# Editing a nanobody against a Chloroflexota PIN domain protein

This site asks a binder to meet acidic and hydrophobic chemistry side by side. The target, a PIN domain-containing protein from Chloroflexota, presents a largely helical surface where glutamates and histidines lie among leucines, isoleucines and prolines. All structures and changes in binding described here come from calculation, not measurement.

Target: MMRIDVALEGVARLGVDSAPFIYYIEEHPTYLAHVAPVFLAADTAQIELVTSTITVSEVLIHPLRLGADHLRDEYLDLFLNSANLEIQSIDIDVAQRAAALRVAHNIRLPDALQIGAALHAGCTAFLTNDRQLSRVNDLRVLIVDDFDPV

Starting nanobody: QVQLVETGGGLVQAGGSLRLSCAASGRTKRPVAFAWFRQAPGTEREFVALIFPNGGTEYADSVKGRFVISRDNDKNMAYLQMNSLKSEDTAIYYCGASRSAYPDGLPDRDGYLYWGQGTQVTVSS

Modelled complex:
Amino acid sequence: MMRIDVALEGVARLGVDSAPFIYYIEEHPTYLAHVAPVFLAADTAQIELVTSTITVSEVLIHPLRLGADHLRDEYLDLFLNSANLEIQSIDIDVAQRAAALRVAHNIRLPDALQIGAALHAGCTAFLTNDRQLSRVNDLRVLIVDDFDPV
Amino acid sequence: QVQLVETGGGLVQAGGSLRLSCAASGRTKRPVAFAWFRQAPGTEREFVALIFPNGGTEYADSVKGRFVISRDNDKNMAYLQMNSLKSEDTAIYYCGASRSAYPDGLPDRDGYLYWGQGTQVTVSS
Repeated sequence: MMRIDVALEGVARLGVDSAPFIYYIEEHPTYLAHVAPVFLAADTAQIELVTSTITVSEVLIHPLRLGADHLRDEYLDLFLNSANLEIQSIDIDVAQRAAALRVAHNIRLPDALQIGAALHAGCTAFLTNDRQLSRVNDLRVLIVDDFDPV
Repeated sequence: QVQLVETGGGLVQAGGSLRLSCAASGRTKRPVAFAWFRQAPGTEREFVALIFPNGGTEYADSVKGRFVISRDNDKNMAYLQMNSLKSEDTAIYYCGASRSAYPDGLPDRDGYLYWGQGTQVTVSS
């Protein structure tokens, strides 16, 4: 297996699912080392990351439920203040793409919205750890677990 | 990294009480969860209690009704009030802390916990 930063050579814009953000911010004991190169590449302007407002909601649910205010603030700082990270809104064009993706690939609507947002924003790859999304062929789907850690 | 220091252990007679403290330090970020585990000689470390920032708690069946976990979010402290102590409670007590808010389908609570060095609790009959 190769490292994910090697697999991303030639990718200018990468769509990113919710789980990679959770692995990075909450320091997942296994997957932090897999995803860290992606966030470093963004910090050094080697790649643009794109996620949607769906990610914002998804990563905040448990911090809000548990009253983990410092963790909530850490996520918001990332989303609001990171260079080379774009938060794509779910507008009517994204929604139409998501409907088509759901029909074509029988994926859950939230996943279709995430991928639709990435496609709308011009991403040629999408990073997730959900293997069910590998059946999407509209762009290159990268599974976190398939790559070597740093 | 989160670093943890336990205090408050000691010798106590059966039926007595002790209060353990756990101070978290290191990085500026507050732990999401605190837990207490214990280990008696010749046994594996076992779960005692868990607390989240909003006060939600979980207890091992063996300590329910006798032990109370609490926390002070401002001080990054967790506490274990141990009442009605029994000789079976004799163990080294370890504080654990986690930064993860995602126990379901993401890192489980055991996989995220950092441990202190432990404090001895001895309950004499």

Numbering is sequential along each chain. Every edit is to the nanobody, and each variant is compared with the parent, the best design so far.

## 1. R30I, P31F and V32T

In CDR1, R30 hydrogen-bonds to and packs against target H70, P31 makes no steady contact, and V32 lies against target A68 and L71. Computed binding goes up, and all three edits carry forward.

I30 packs against H70 and bonds to it through the backbone, while F31 only grazes it. T32 keeps L71 and adds a hydrogen bond to H70. Binder K29 loses its salt bridge to target E74, but R99 and L113 gain contacts with target E27 and P29, respectively. Threonine plausibly suits this partly polar spot, although no edit can be credited alone.

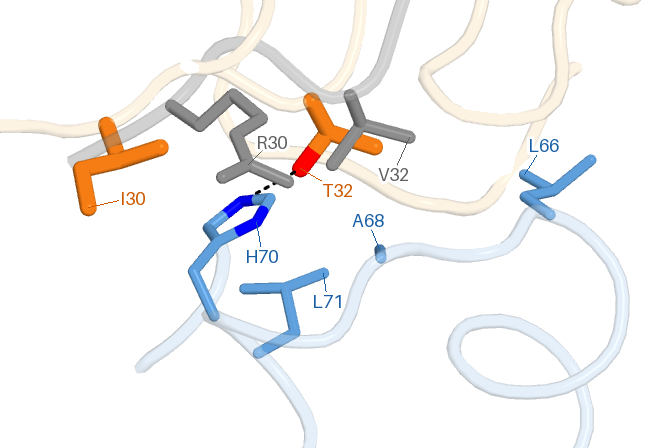
V32T and R30I near target A68, H70 and L71, with old side chains gray, new ones orange and target residues blue. Dashes in these pictures mark polar contacts in a single prediction; only those that persist from model to model count as bonds in the text.

## 2. T32F

T32 hydrogen-bonds to target H70 and rests against L71. The calculation strongly disfavors phenylalanine here. No reliable bound arrangement emerges, probably because the ring is too large and lacks the hydroxyl.

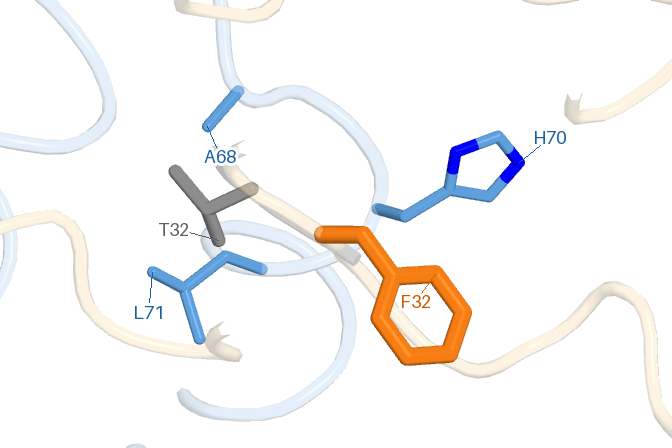
T32F beside target A68, H70 and L71.

## 3. T32Y, N54L and R99Y

T32 contacts target H70 and L71, while N54 in CDR2 packs against target L66 and hydrogen-bonds to the backbone of R65 and L66. R99 in CDR3 bonds to the backbone of target I25, packs against E26 and E27, and forms salt bridges with E27 and E74.

The variant is predicted to bind far more weakly, and its placement is uncertain. Crowding at position 32 and the lost charge at 99 are possible causes, but cannot be separated from N54L.

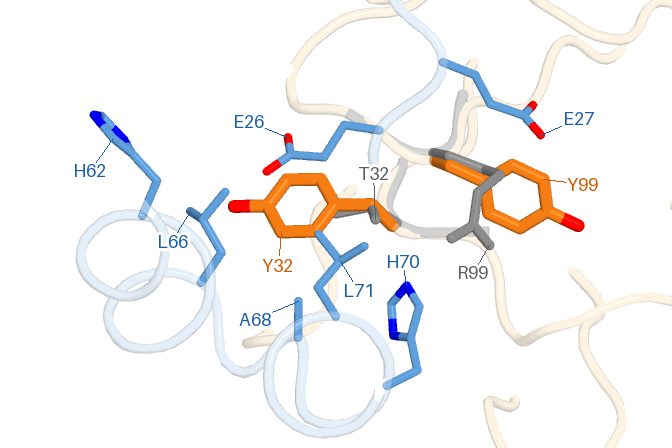
T32Y and R99Y, overlaid on the parent's pose, near target E26, E27, H70 and L71.

## 4. Y114S

Y114 in CDR3 packs against target E27 and hydrogen-bonds to it. With serine, the modelled interaction gets weaker.

S114 makes no steady contact, presumably because its hydroxyl cannot reach as far. Neighboring L113 loses target E27 and P29, while binder P53 and Y112 pick up target L66 and P29, respectively.

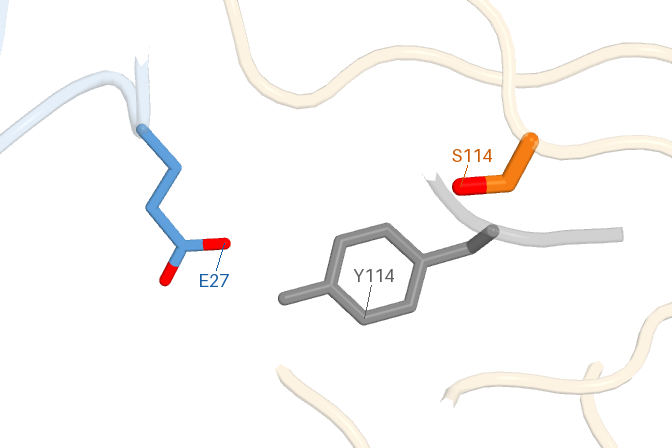
Y114S beside target E27.

## 5. N54F

N54 lies against target L66 and bonds to the backbone of R65 and L66. Phenylalanine is predicted to be very harmful, and the model settles on no dependable pose. A bulky ring may not fit so close to the target's main chain.

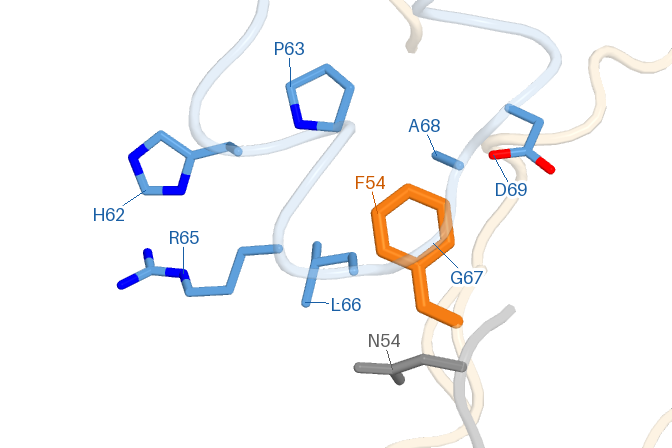
N54F, overlaid on the parent's pose, near target R65, L66 and G67.

## 6. K29S

In the parent, K29 of CDR1 forms a salt bridge with target E27. Computed binding drops sharply with serine, and the docking becomes uncertain. A short, neutral side chain likely cannot replace lysine's reach and charge beside this acidic surface.

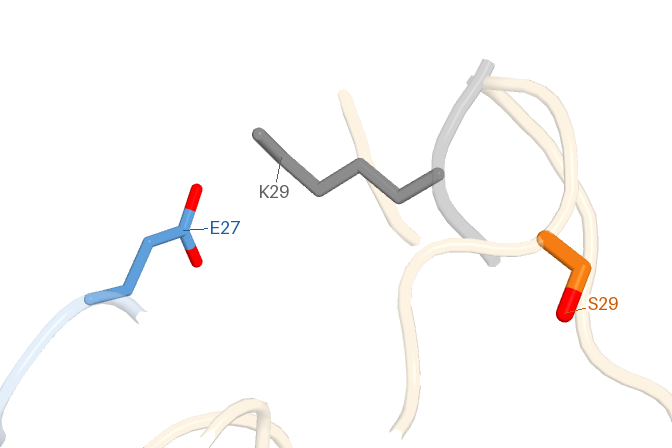
K29S, overlaid on the parent's pose, near target E27.

## 7. P53V

P53 in CDR2 rests on target G67 and A68. The valine variant is predicted to bind more tightly and becomes the parent.

V53 packs against A68 and H70. Binder K29 switches from target E27 to E74, and N54 loses both hydrogen bonds to the target backbone. Better nonpolar packing or a less constrained loop may outweigh that loss.

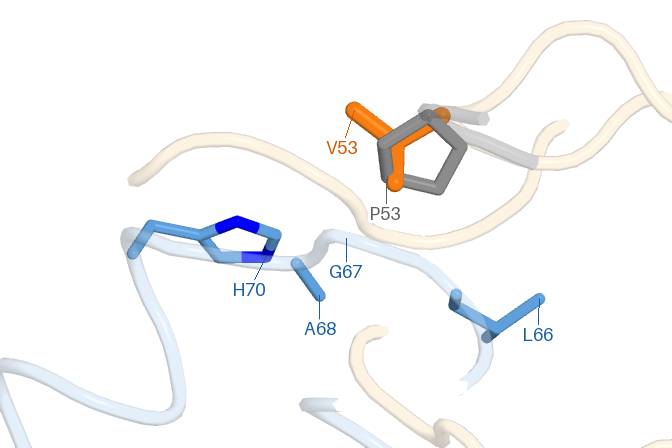
P53V beside target G67, A68 and H70.

## 8. Y102G

Y102 in CDR3 packs against target I22, E26 and H62. Replacing it with glycine is heavily disfavored by the calculation.

G102 only brushes E26 and H62, although binder S100 gains a hydrogen bond to E26. The ring probably supplies buried surface that this bond cannot replace, and glycine may also loosen the loop.

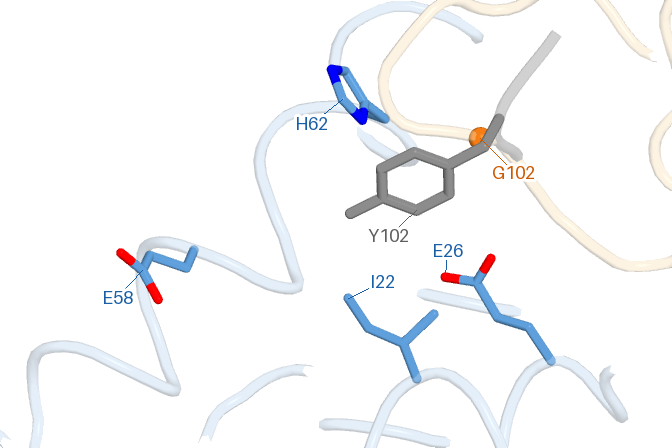
Y102G near target I22, E26 and H62.

## 9. R99N, Y102W and G105I

All three positions are in CDR3. R99 contacts target I25 and E26 and pairs with E27 and E74, Y102 covers target I22, E26 and H62, and G105 has no steady partner. Together, the edits lower computed binding.

N99 keeps I25 and E26 and adds a hydrogen bond to target H70, but both salt bridges disappear. W102 retains I22 and H62 without E26, and I105 makes no lasting contact. The lost charge is a plausible cause, though it is not isolated.

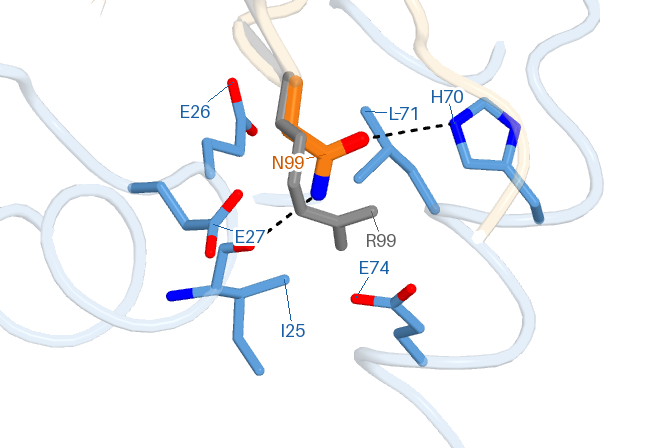
R99N near target I25, E26, E27, H70 and E74.

## 10. D110L

D110 in CDR3 makes only glancing contact with target P29. The modelled interaction becomes much weaker with leucine.

L110 has no steady contact, and binder S100 gains a hydrogen bond to target E26. These contacts do not explain the result; the aspartate may help shape the loop.

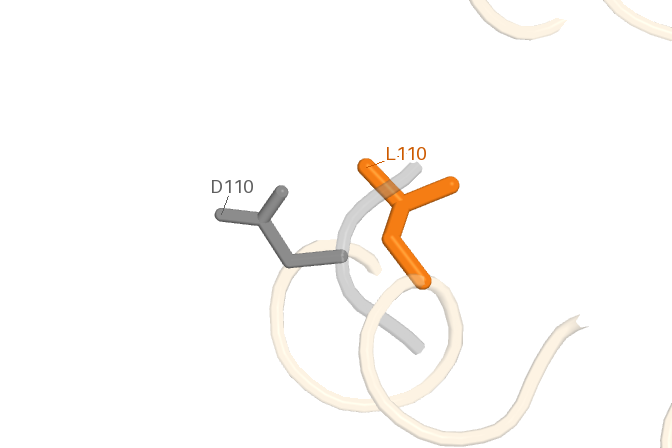
D110L, with the parent overlaid on the new pose and no target residue close enough to draw.

## 11. D108S

D108, also in CDR3, has no steady contact with the target. Serine is predicted to be helpful, and the edit is kept.

S108 likewise has no partner. Binder K29 returns from target E74 to E27, and V53 loses target H70, which does not explain the gain. Removing a negative charge might ease repulsion from the target's glutamates, but D110L shows that removing an acid is not always favored.

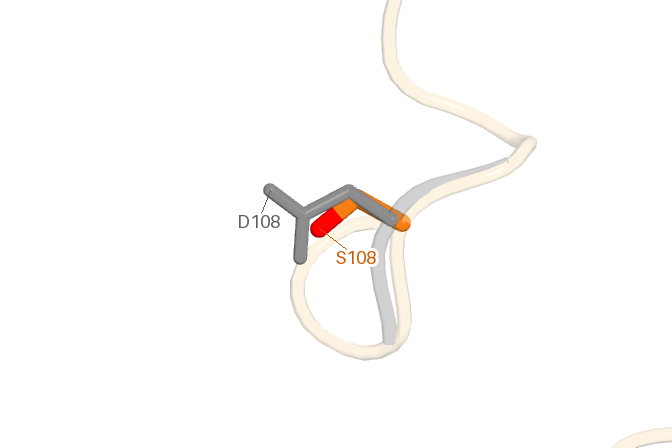
D108S, with no target residue close enough to draw.

## 12. T32R

T32 still bonds to target H70 and packs against L71. Arginine sends computed binding far down and leaves no trustworthy pose. Since aromatic and charged replacements both fare poorly, limited room is the likeliest shared cause.

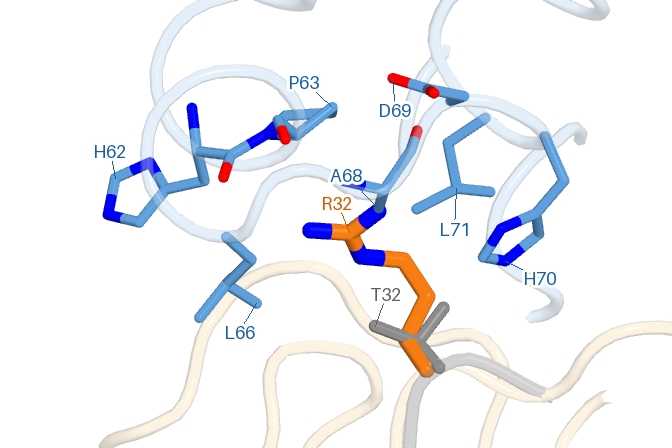
T32R, overlaid on the parent's pose, near target L66, A68, H70 and L71.

## 13. F52K

F52 in CDR2 packs against target L66. The lysine variant is predicted to bind much more weakly. K52 holds no steady contact, probably because a flexible, charged chain makes a poor cover for leucine.

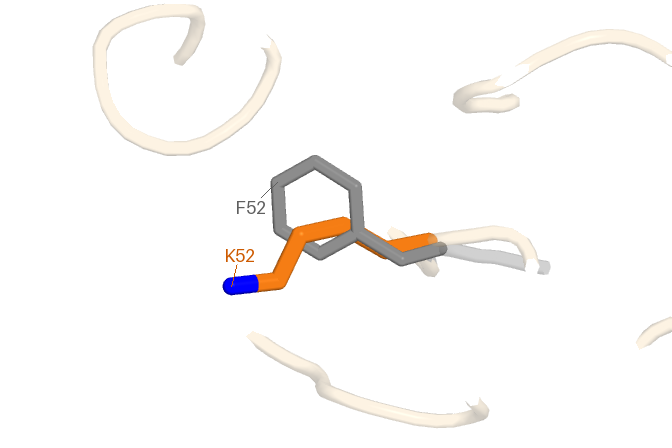
F52K, with the parent overlaid on the new pose and no target residue close enough to draw.

## 14. A101L, D110V and L113R

Within CDR3, A101 packs against target H62 and P63 and bonds through its backbone to target E26. D110 grazes target P29, and L113 packs against it.

The calculation strongly disfavors the combination and finds no convincing bound arrangement. Leucine may crowd position 101 and arginine may suit P29 poorly, but losing D110, already costly in variant 10, could also account for the result.

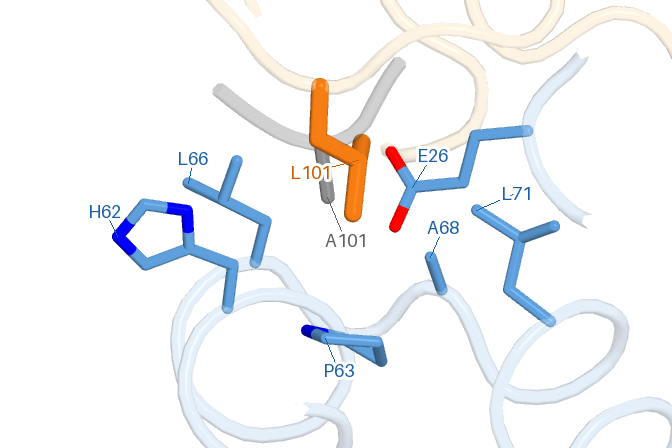
A101L near target E26, H62 and P63.

## 15. N54W

N54 now only packs against target L66. Tryptophan is predicted to be severely harmful, with no well-defined pose. Because the parent already lacks the hydrogen bonds at this position, bulk or a disturbed loop shape seems the better explanation, and either also fits N54F.

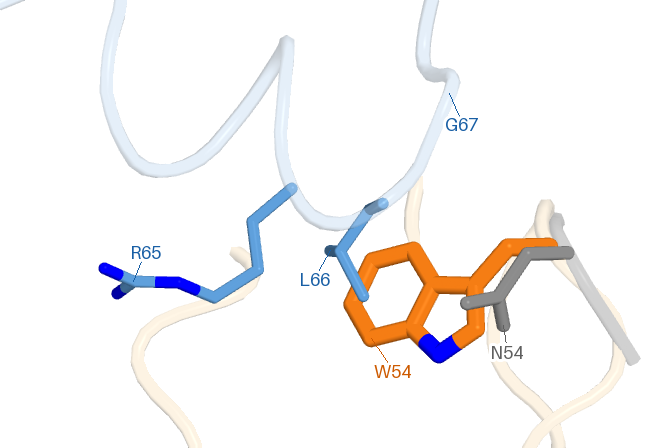
N54W, overlaid on the parent's pose, near target R65, L66 and G67.

## What the predictions favor

The best design is variant 11, carrying R30I, P31F, V32T, P53V and D108S. It is predicted to bind far more tightly than the starting nanobody, and its interface is modelled with confidence.

Final nanobody: QVQLVETGGGLVQAGGSLRLSCAASGRTKIFTAFAWFRQAPGTEREFVALIFVNGGTEYADSVKGRFVISRDNDKNMAYLQMNSLKSEDTAIYYCGASRSAYPDGLPSRDGYLYWGQGTQVTVSS

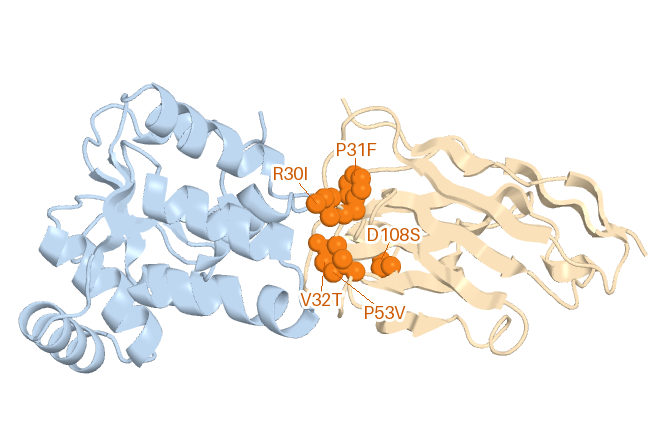
The final complex, with the target pale blue, the binder pale orange and side chains that differ from the start as orange spheres.

At the target's E27 and E74, the predictions favor long, positive side chains: binder K29 and, on less direct evidence, R99. They also favor aromatic rings at three binder positions, with F52 on target L66, Y102 on target I22, E26 and H62, and Y114 reaching target E27.

Around target A68, H70 and L71, modest side chains fare best. Binder V53 is favored over proline, while I30 and the hydrogen-bonding T32 are supported as part of a group with F31. Binder A101 against target H62 and P63, and L113 against target P29, complete the interface, though neither is tested alone.

Away from direct contact, the predictions favor serine over aspartate at binder position 108, but aspartate over leucine at 110. They argue against bulky residues at 32 and 54, removing the charge at 29, and stripping the rings from 52, 102 or 114.